Designing a minibinder against the ribonuclease VapC

The target is VapC from Actinomycetes: MIVIDASAVVDLLVSTGKISTVVAKRIDVEDTVFAPVHFDYEVAKVIRRLFLSQKIDRVRADAAMDALPLLPIARFELLDLLPRVWSLRDNAFTGDALYLALAEKFGCPLVTTDSKLSNTPGHHAVIEYLTA

The starting binder has 94 residues: KRKRDDDDDDDDDDDDEEEEERPRKKSKKGFGGLSKEELEDLLGDALYVYYFFLRKWMKQLAKMSPEQRKRLFRFINSQARLLLELAEMLKAAQ

The predicted pose of the binder on its target:
């Protein structure tokens, strides 16, 4: 099983080229994929930004937003993660700490395409940083 | 970018970074200027991702509501249009 972050799912949904294939292959070998529920908000934020900056057109943005709730990703509530998120406050943005806390809780890898998250210190989650 | 960790709201952190996306290739907008080989690679990647979604969702189709099926087919159609665009560019590059 894995925890996945918003960057990887944005790459799956809207990126063209090798990175989308790399993410798809990584998900395909897992029985269970988890994300903390703020994940959906973060994906929506990125999709909106890509649309407003004209990196993707309306058809692509609308389609990605249609697909997001249908992805086979189990969402996890945030409240139980907050004690660990708070203990990480000196090393990680709160949104990033939620992914780290969930991965630590389950003892499974955190899969990301975001180099900033992959370089975050002060935790014991195993991070799988995917690149093209 | 982010000011403090105890403020987990999405106030200015991500939006203030303003286009703080992953590094982009030095390529141009759209697919113009790509070699035949680059277009073939992009088409191959797009086909893989298209087939990935088909495999994942066709097994669940009977369990979907009519509204979920409409969302699924809108996404599938968007992916199919990407495939057609890449195929047309390859044809033009012959």
């Amino acid at each position: 099983m894995i925890v996945i972050d918003a960057s990887a799912v944005v790459d799956l949904l809207v990126s063209t080229g090798k990175i989308s294939t790399v993410v798809a292959k990584r998900i395909d070998v897992e029985d269970t994929v988890f994300a903390p529920v703020h994940f959906d908000y973060e994906v929506a934020k990125v999709i909106r930004r890509l649309f407003l900056s004209q990196k993707i057109d309306r058809v692509r943005a609308d389609a990605a937003m249609d697909a997001l709730p249908l992805l086979p990703i189990a969402r996890f509530e945030l409240l139980d993660l907050l004690p660990r998120v708070w203990s990480l406050r000196d090393n990680a943005f709160t949104g990033d700490a939620l992914y780290l806390a969930l991965a630590e809780k389950f003892g499974c890898p955190l899969v990301t395409t975001d180099s900033k998250l992959s370089n975050t210190p002060g935790h014991h989650a195993v991070i799988e940083y995917l690149t093209a | 970018k982010r000011k403090r960790d105890d403020d987990d709201d999405d106030d200015d952190d991500d939006d203030d970074e303003e286009e703080e996306e992953r590094p982009r290739k030095k390529s141009k907008k759209g697919f113009g200027g790509l070699s035949k080989e680059e277009l073939e690679d992009l088409l191959g990647d797009a086909l893989y991702v298209y087939y990935f979604f088909l495999r994942k969702w066709m097994k669940q189709l009977a369990k979907m509501s009519p509204e979920q099926r409409k969302r699924l087919f809108r996404f599938i159609n968007s992916q199919a249009r990407l495939l057609l665009e890449l195929a047309e560019m390859l044809k033009a590059a012959q």

Let's look at the site, which is mostly helical. The binder's second helix lies along the target's G17 to D28 and reaches the hydrophobic L12, L13, L70 and L71. Its third helix meets the target's R60, A63, D66 and A67, while its highly charged N-terminal region makes scattered salt bridges. All structures and binding effects here are model predictions, not experimental findings.

1. We begin with W57F in the binder's second helix, which is predicted to improve binding. Tryptophan rests on the target's A67, L70 and L71 and hydrogen-bonds to the L70 backbone. Phenylalanine keeps only the two leucines, and as the binder shifts, its R22 loses a salt bridge to the target's D11. The lost contacts don't explain the gain, though the smaller ring may fit the leucines more easily. This mutant becomes the running best.

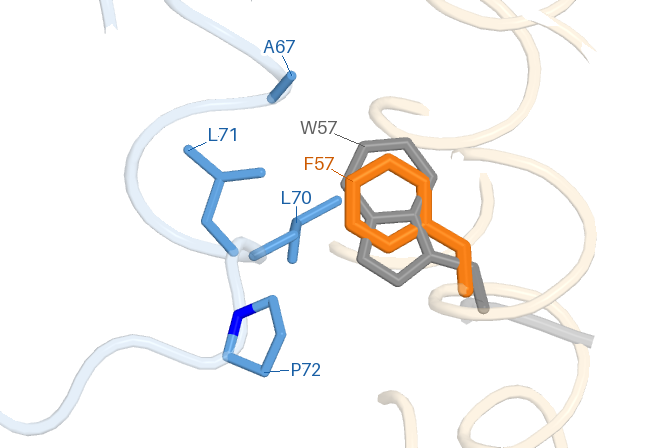
W57F beside the target's A67, L70 and L71, with the old side chain gray, the new one orange and target residues blue. Only one of the repeated predictions is pictured each time, with dashes for its possible hydrogen bonds; a bond that most other predictions lack is treated as absent in the text.

2. Next come D14Y, F57Y and M64V, and predicted affinity falls. Tyrosine 57 reaches the target's A67 and hydrogen-bonds to its backbone, but valine 64 gives up methionine's contact with the target's L70. Position 14 has no steady partner either way. A hydroxyl may be costly in this nonpolar patch, though we can't separate that from the other substitutions. We keep F57.

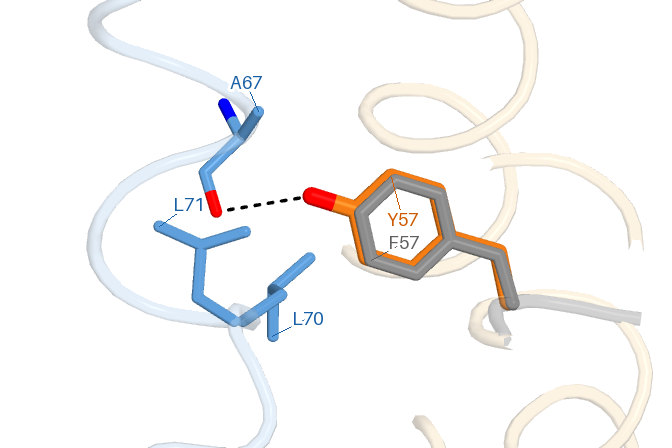
F57Y with the target's A67, L70 and L71.

3. D11S, D16V and R81N together leave predicted binding about the same. Neither binder aspartate has a steady contact to lose. R81, in the third helix, pairs with the target's D57 and leans on V59, and asparagine does neither, so those contacts look dispensable. The running best stays.

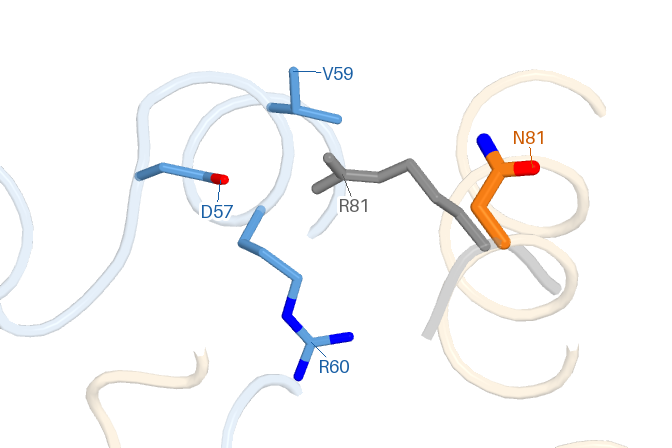
R81N near the target's D57, V59 and R60.

4. With D14E, K26R and K28R, predicted affinity holds level, and we carry none forward. In the binder's loop, K26 forms a salt bridge with the target's D11 and K28 lies against T16 and R60. Arginine 26 only grazes T16, while arginine 28 and position 14 have no steady partner. Keeping the charge does not preserve these contacts, but little seems to depend on them.

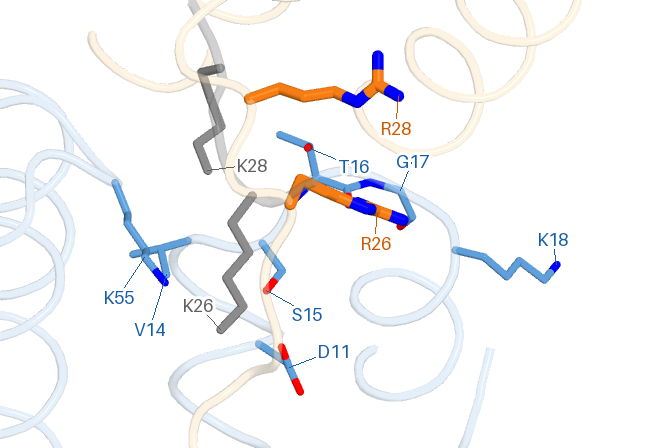
K26R and K28R near the target's D11, V14 to K18, and K55.

5. D45E, R55H and K56N, all in the second helix, are computed to be strongly unfavorable. The binder's R55 and K56 both form salt bridges to the target's D28, and the shorter, largely neutral replacements lose them. Glutamate 45 still hydrogen-bonds to the target's T21 but loses aspartate's bond to the K18 backbone. The binder's F75 also leaves the target's L13. Any of these losses could contribute, and the mutant is dropped.

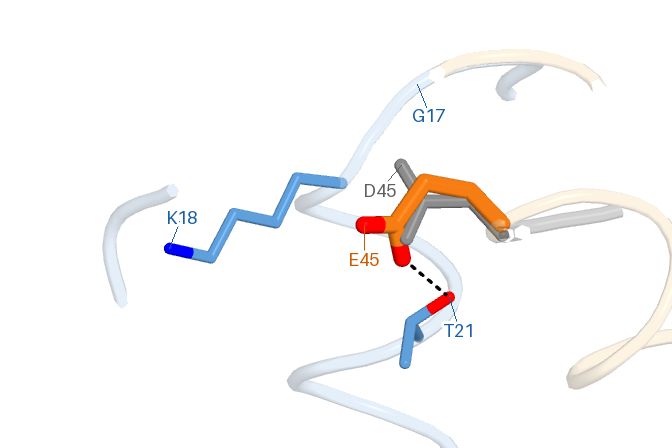
D45E with the target's G17, K18 and T21.

6. The combination E17K, F52L and F53Q is predicted to impair binding severely. The binder's F52 covers the target's L12, A24, I27 and D28, whereas leucine misses L12 and I27 and picks up K25. Polar glutamine 53 keeps the target's L12 but loses L13, as does the binder's F75. Position 17 makes no steady contact, so the likely cause is poorer coverage of this hydrophobic surface. The running best is unchanged.

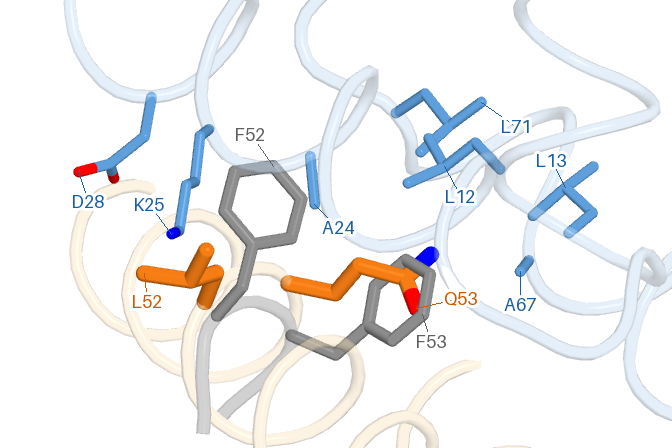
F52L and F53Q among the target's L12, L13, A24, K25 and D28.

7. For D10Q, E18D and R22M, the predicted effect is neutral. The binder's D10 only brushes the target's K45, and glutamine lets go. Positions 18 and 22, in the first helix, have no steady partner before or after, so there is probably little at stake. We keep none of them.

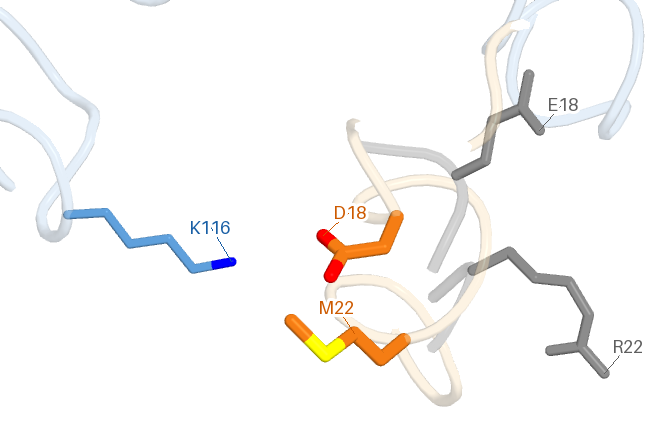
R22M and E18D near the target's K116, with the old binder laid onto the new pose.

8. E19L on its own makes no real difference to predicted affinity. Glutamate in the first helix has no steady contact, while leucine settles against the target's S7 and V46 in a shifted pose. A new hydrophobic contact need not bring a net gain, and we move on without it.

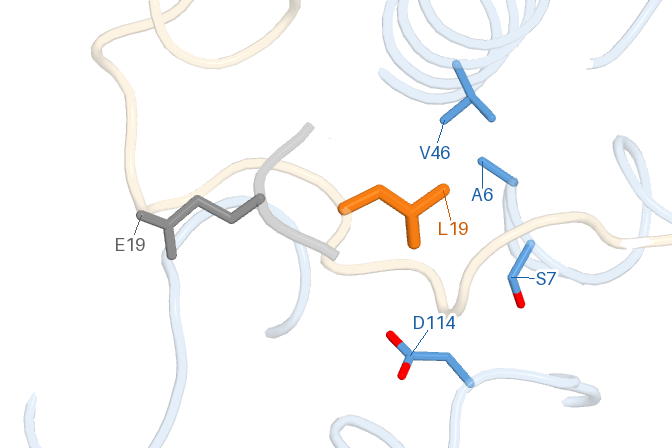
E19L near the target's S7 and V46, with the old binder laid onto the new pose.

9. Now we take D14P, K29L and F57A, and predicted affinity falls sharply. Alanine 57 loses the ring's hold on the target's L70 and L71, and the binder's F75 comes off L13. Leucine 29 gains a contact with the target's R60, and proline 14 has none. Removing the ring is the most plausible cause, although it isn't tested alone. This mutant is set aside.

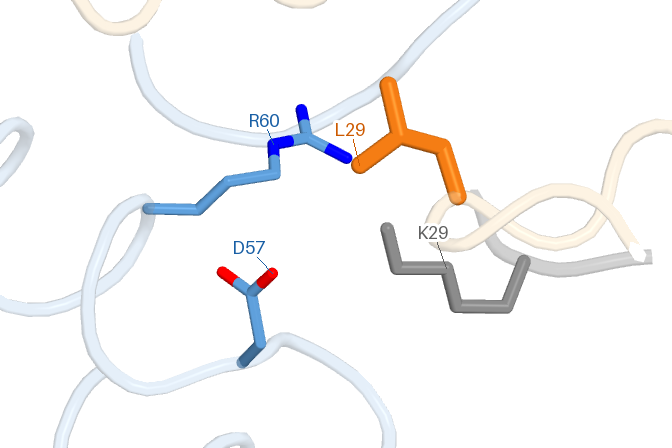
K29L beside the target's D57 and R60.

10. With K26F, predicted binding is essentially unchanged. The binder's loop trades its salt bridge to the target's D11 for a ring nestled among V14, S15, L50, K55 and I56. Meanwhile the binder's L82 leaves the target's T16. The gains and losses may simply cancel, and the running best keeps its lysine.

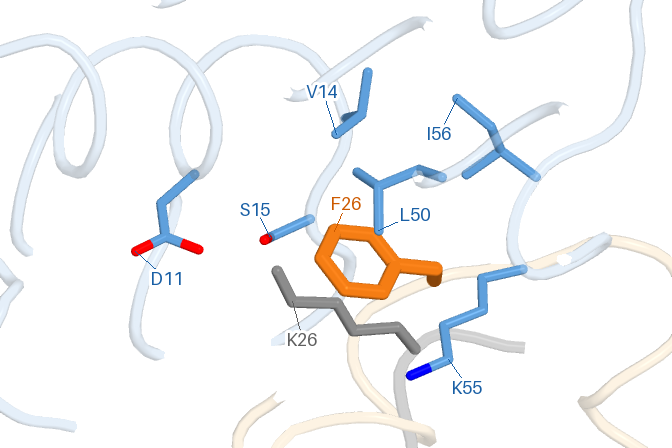
K26F among the target's D11, V14, S15, L50, K55 and I56.

11. D9Y is computed to be neutral. Neither side chain at this position in the binder's acidic N-terminal loop touches the target steadily, so the ring presumably has nothing to bury itself against. It isn't kept.

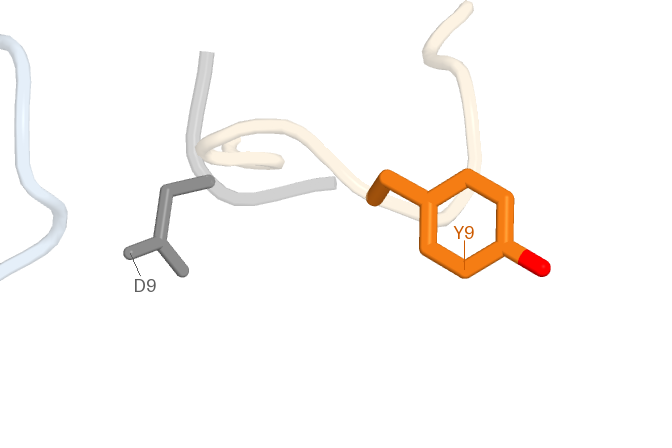
D9Y, with the old binder laid onto the new pose and no target residue close enough to draw.

12. S78A in the third helix leaves predicted affinity where it was. Serine skims the target's V59, R60 and A63, and alanine skims V59 and A63. The hydroxyl appears to contribute little, and the running best stands.

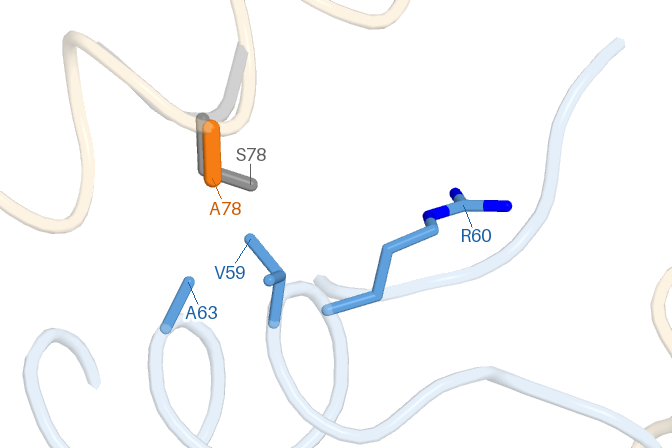
S78A facing the target's V59, R60 and A63.

13. K29L, F52H and R71K are together predicted to impair binding greatly. Histidine 52 hydrogen-bonds to the target's D28 but loses L12 and I27, just as leucine did. Lysine 71 still touches the target's D66, without the salt bridge, and position 29 has no steady partner. That bridge also disappears in mutant 4 with no net penalty, so I suspect the loss of phenylalanine, without being able to isolate it. We discard all three.

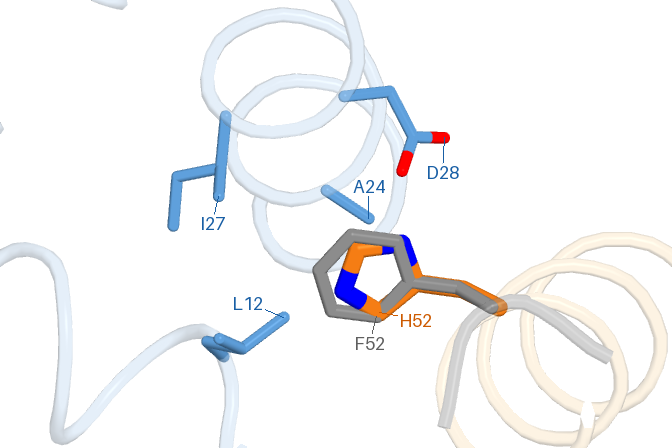
F52H with the target's L12, A24, I27 and D28.

14. Predicted affinity barely responds to D13T. Neither aspartate nor threonine in this N-terminal loop makes a steady contact with the target, which fits a position outside the interface. The running best stays as it is.

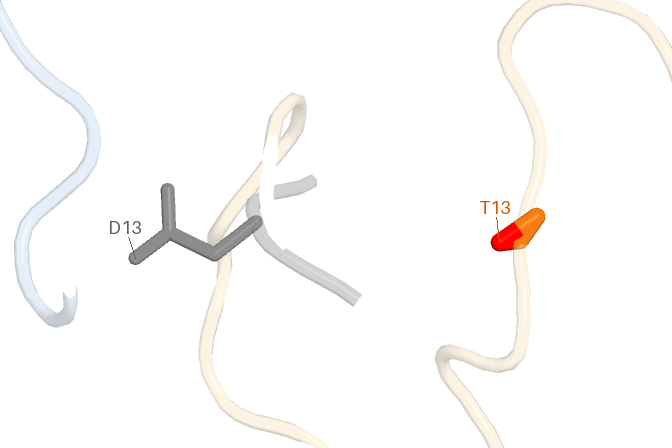
D13T, with the old binder laid onto the new pose and no target residue near enough to show.

15. K26F, V49I and L72A together are computed to be favorable. Phenylalanine 26 again swaps the salt bridge to the target's D11 for packing on V14, S15, L50 and K55. Isoleucine 49 extends valine's contact from the target's S20 to T21, and position 72 only grazes L70 either way. As the binder shifts, its F75 gains the target's A64, while its F57 loses L71, R71 loses the bridge to D66, and L82 leaves T16. K26F alone was neutral, so the gain probably needs at least one of the other substitutions, perhaps through snugger packing at 49. All three enter the running best.

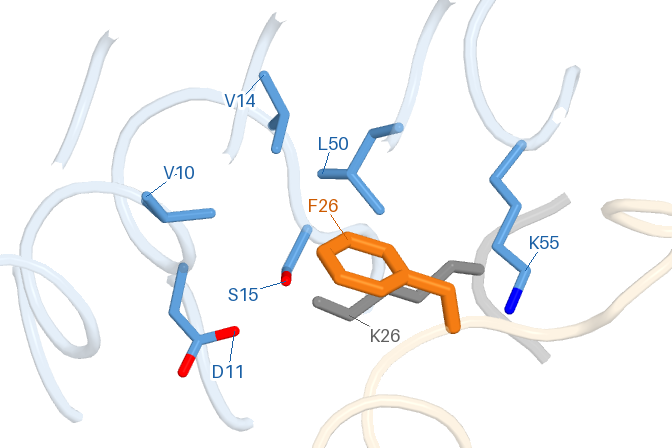
K26F among the target's D11, V14, S15, L50 and K55.

16. Y48E in the second helix has no clear effect on predicted binding. Tyrosine lies across the target's T21, A24 and K25, while glutamate keeps T21 and forms a salt bridge with K25. Nearby, the binder's D45 gains packing on the target's K18 but loses its hydrogen bond to T21, and the binder's F52 loses I27. The charge pair may offset these losses. We keep tyrosine.

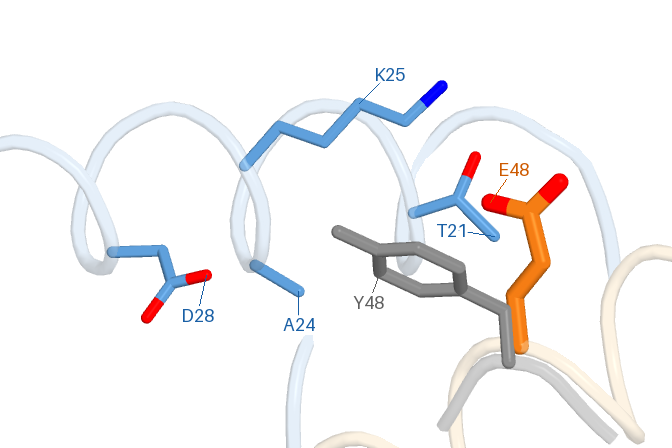
Y48E with the target's T21, A24, K25 and D28.

17. With L42M, predicted affinity neither rises nor falls appreciably. Both side chains in the second helix rest on the target's T16, and the binder's L82 regains contact there too. Either hydrophobic residue seems to serve, so leucine remains.

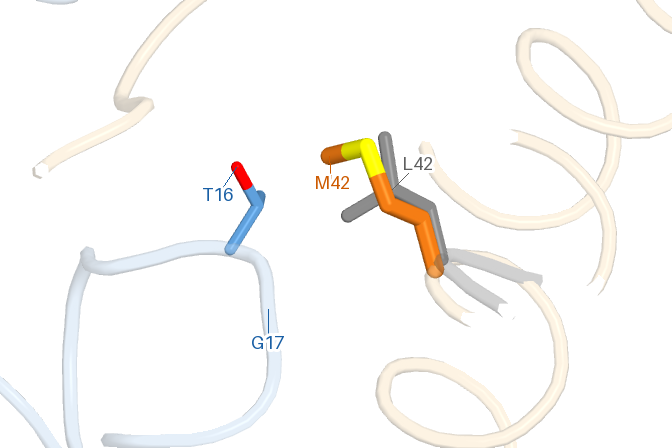
L42M beside the target's T16 and G17.

18. E19L, now on the current running best, is computed to be neutral. Leucine touches the target's V46 where glutamate has no steady partner. The binder's R22 also hydrogen-bonds to the target's T113 backbone, and the backbone of the binder's F26 to R60. These additions bring no net predicted benefit, and the substitution is left out.

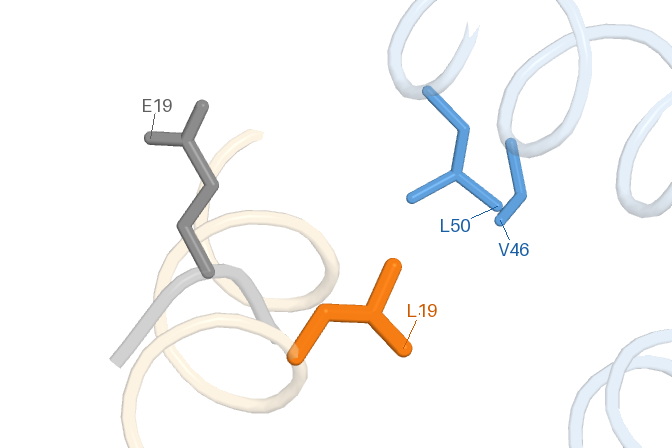
E19L near the target's V46 and L50, with the old binder laid onto the new pose.

19. E20V produces little change in predicted affinity. In the starting design the binder's E20 pairs with the target's K116, but in the running best it has no steady contact, and neither does valine. With apparently nothing to lose or gain, we keep glutamate.

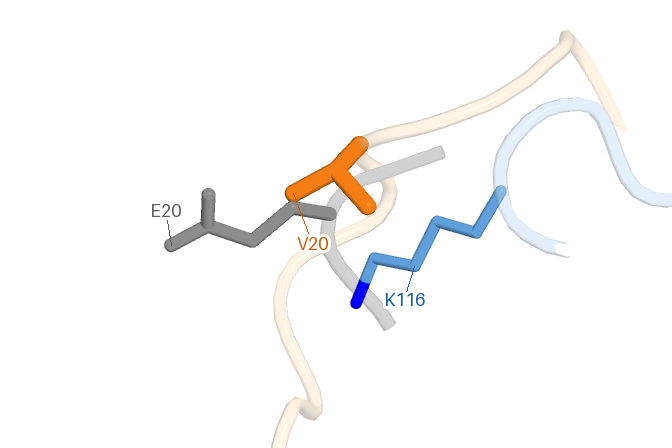
E20V near the target's K116, with the old binder laid onto the new pose.

The best design overall is mutant 15, carrying K26F, V49I, W57F and L72A. It is predicted to bind far better than the start, and its interface is modelled with confidence.

Its sequence is: KRKRDDDDDDDDDDDDEEEEERPRKFSKKGFGGLSKEELEDLLGDALYIYYFFLRKFMKQLAKMSPEQRKRAFRFINSQARLLLELAEMLKAAQ

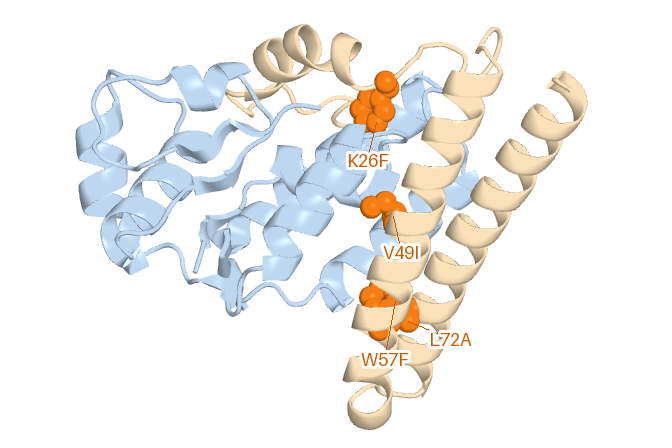
The final complex, with the target pale blue, the binder pale orange and side chains that differ from the start as orange spheres.

So what does this target want? The predictions favor a hydrophobic core supplied by the binder's second and third helices. F52 covers the target's L12, A24 and I27, F53 covers L12, L13 and L71, and F75 spans L13, A63, A64 and A67. At binder position 57, by the target's L70, phenylalanine is preferred to tryptophan, the only gain traced to a single substitution. F26, I49 and A72 are favored as a set.

Around that core, the predictions favor keeping the binder's D45 against the target's K18 backbone and T21, and the long, positive R55 and K56 against the target's D28. Binder position 48 accepts tyrosine or glutamate, 42 leucine or methionine, and 78 serine or alanine.

They argue against smaller or more polar residues at binder positions 52, 53 and 57, and against removing the charges facing the target's D28, though that evidence comes from combined substitutions. They give little reason to keep tuning the binder's acidic N-terminal region, where even new contacts leave predicted affinity about the same.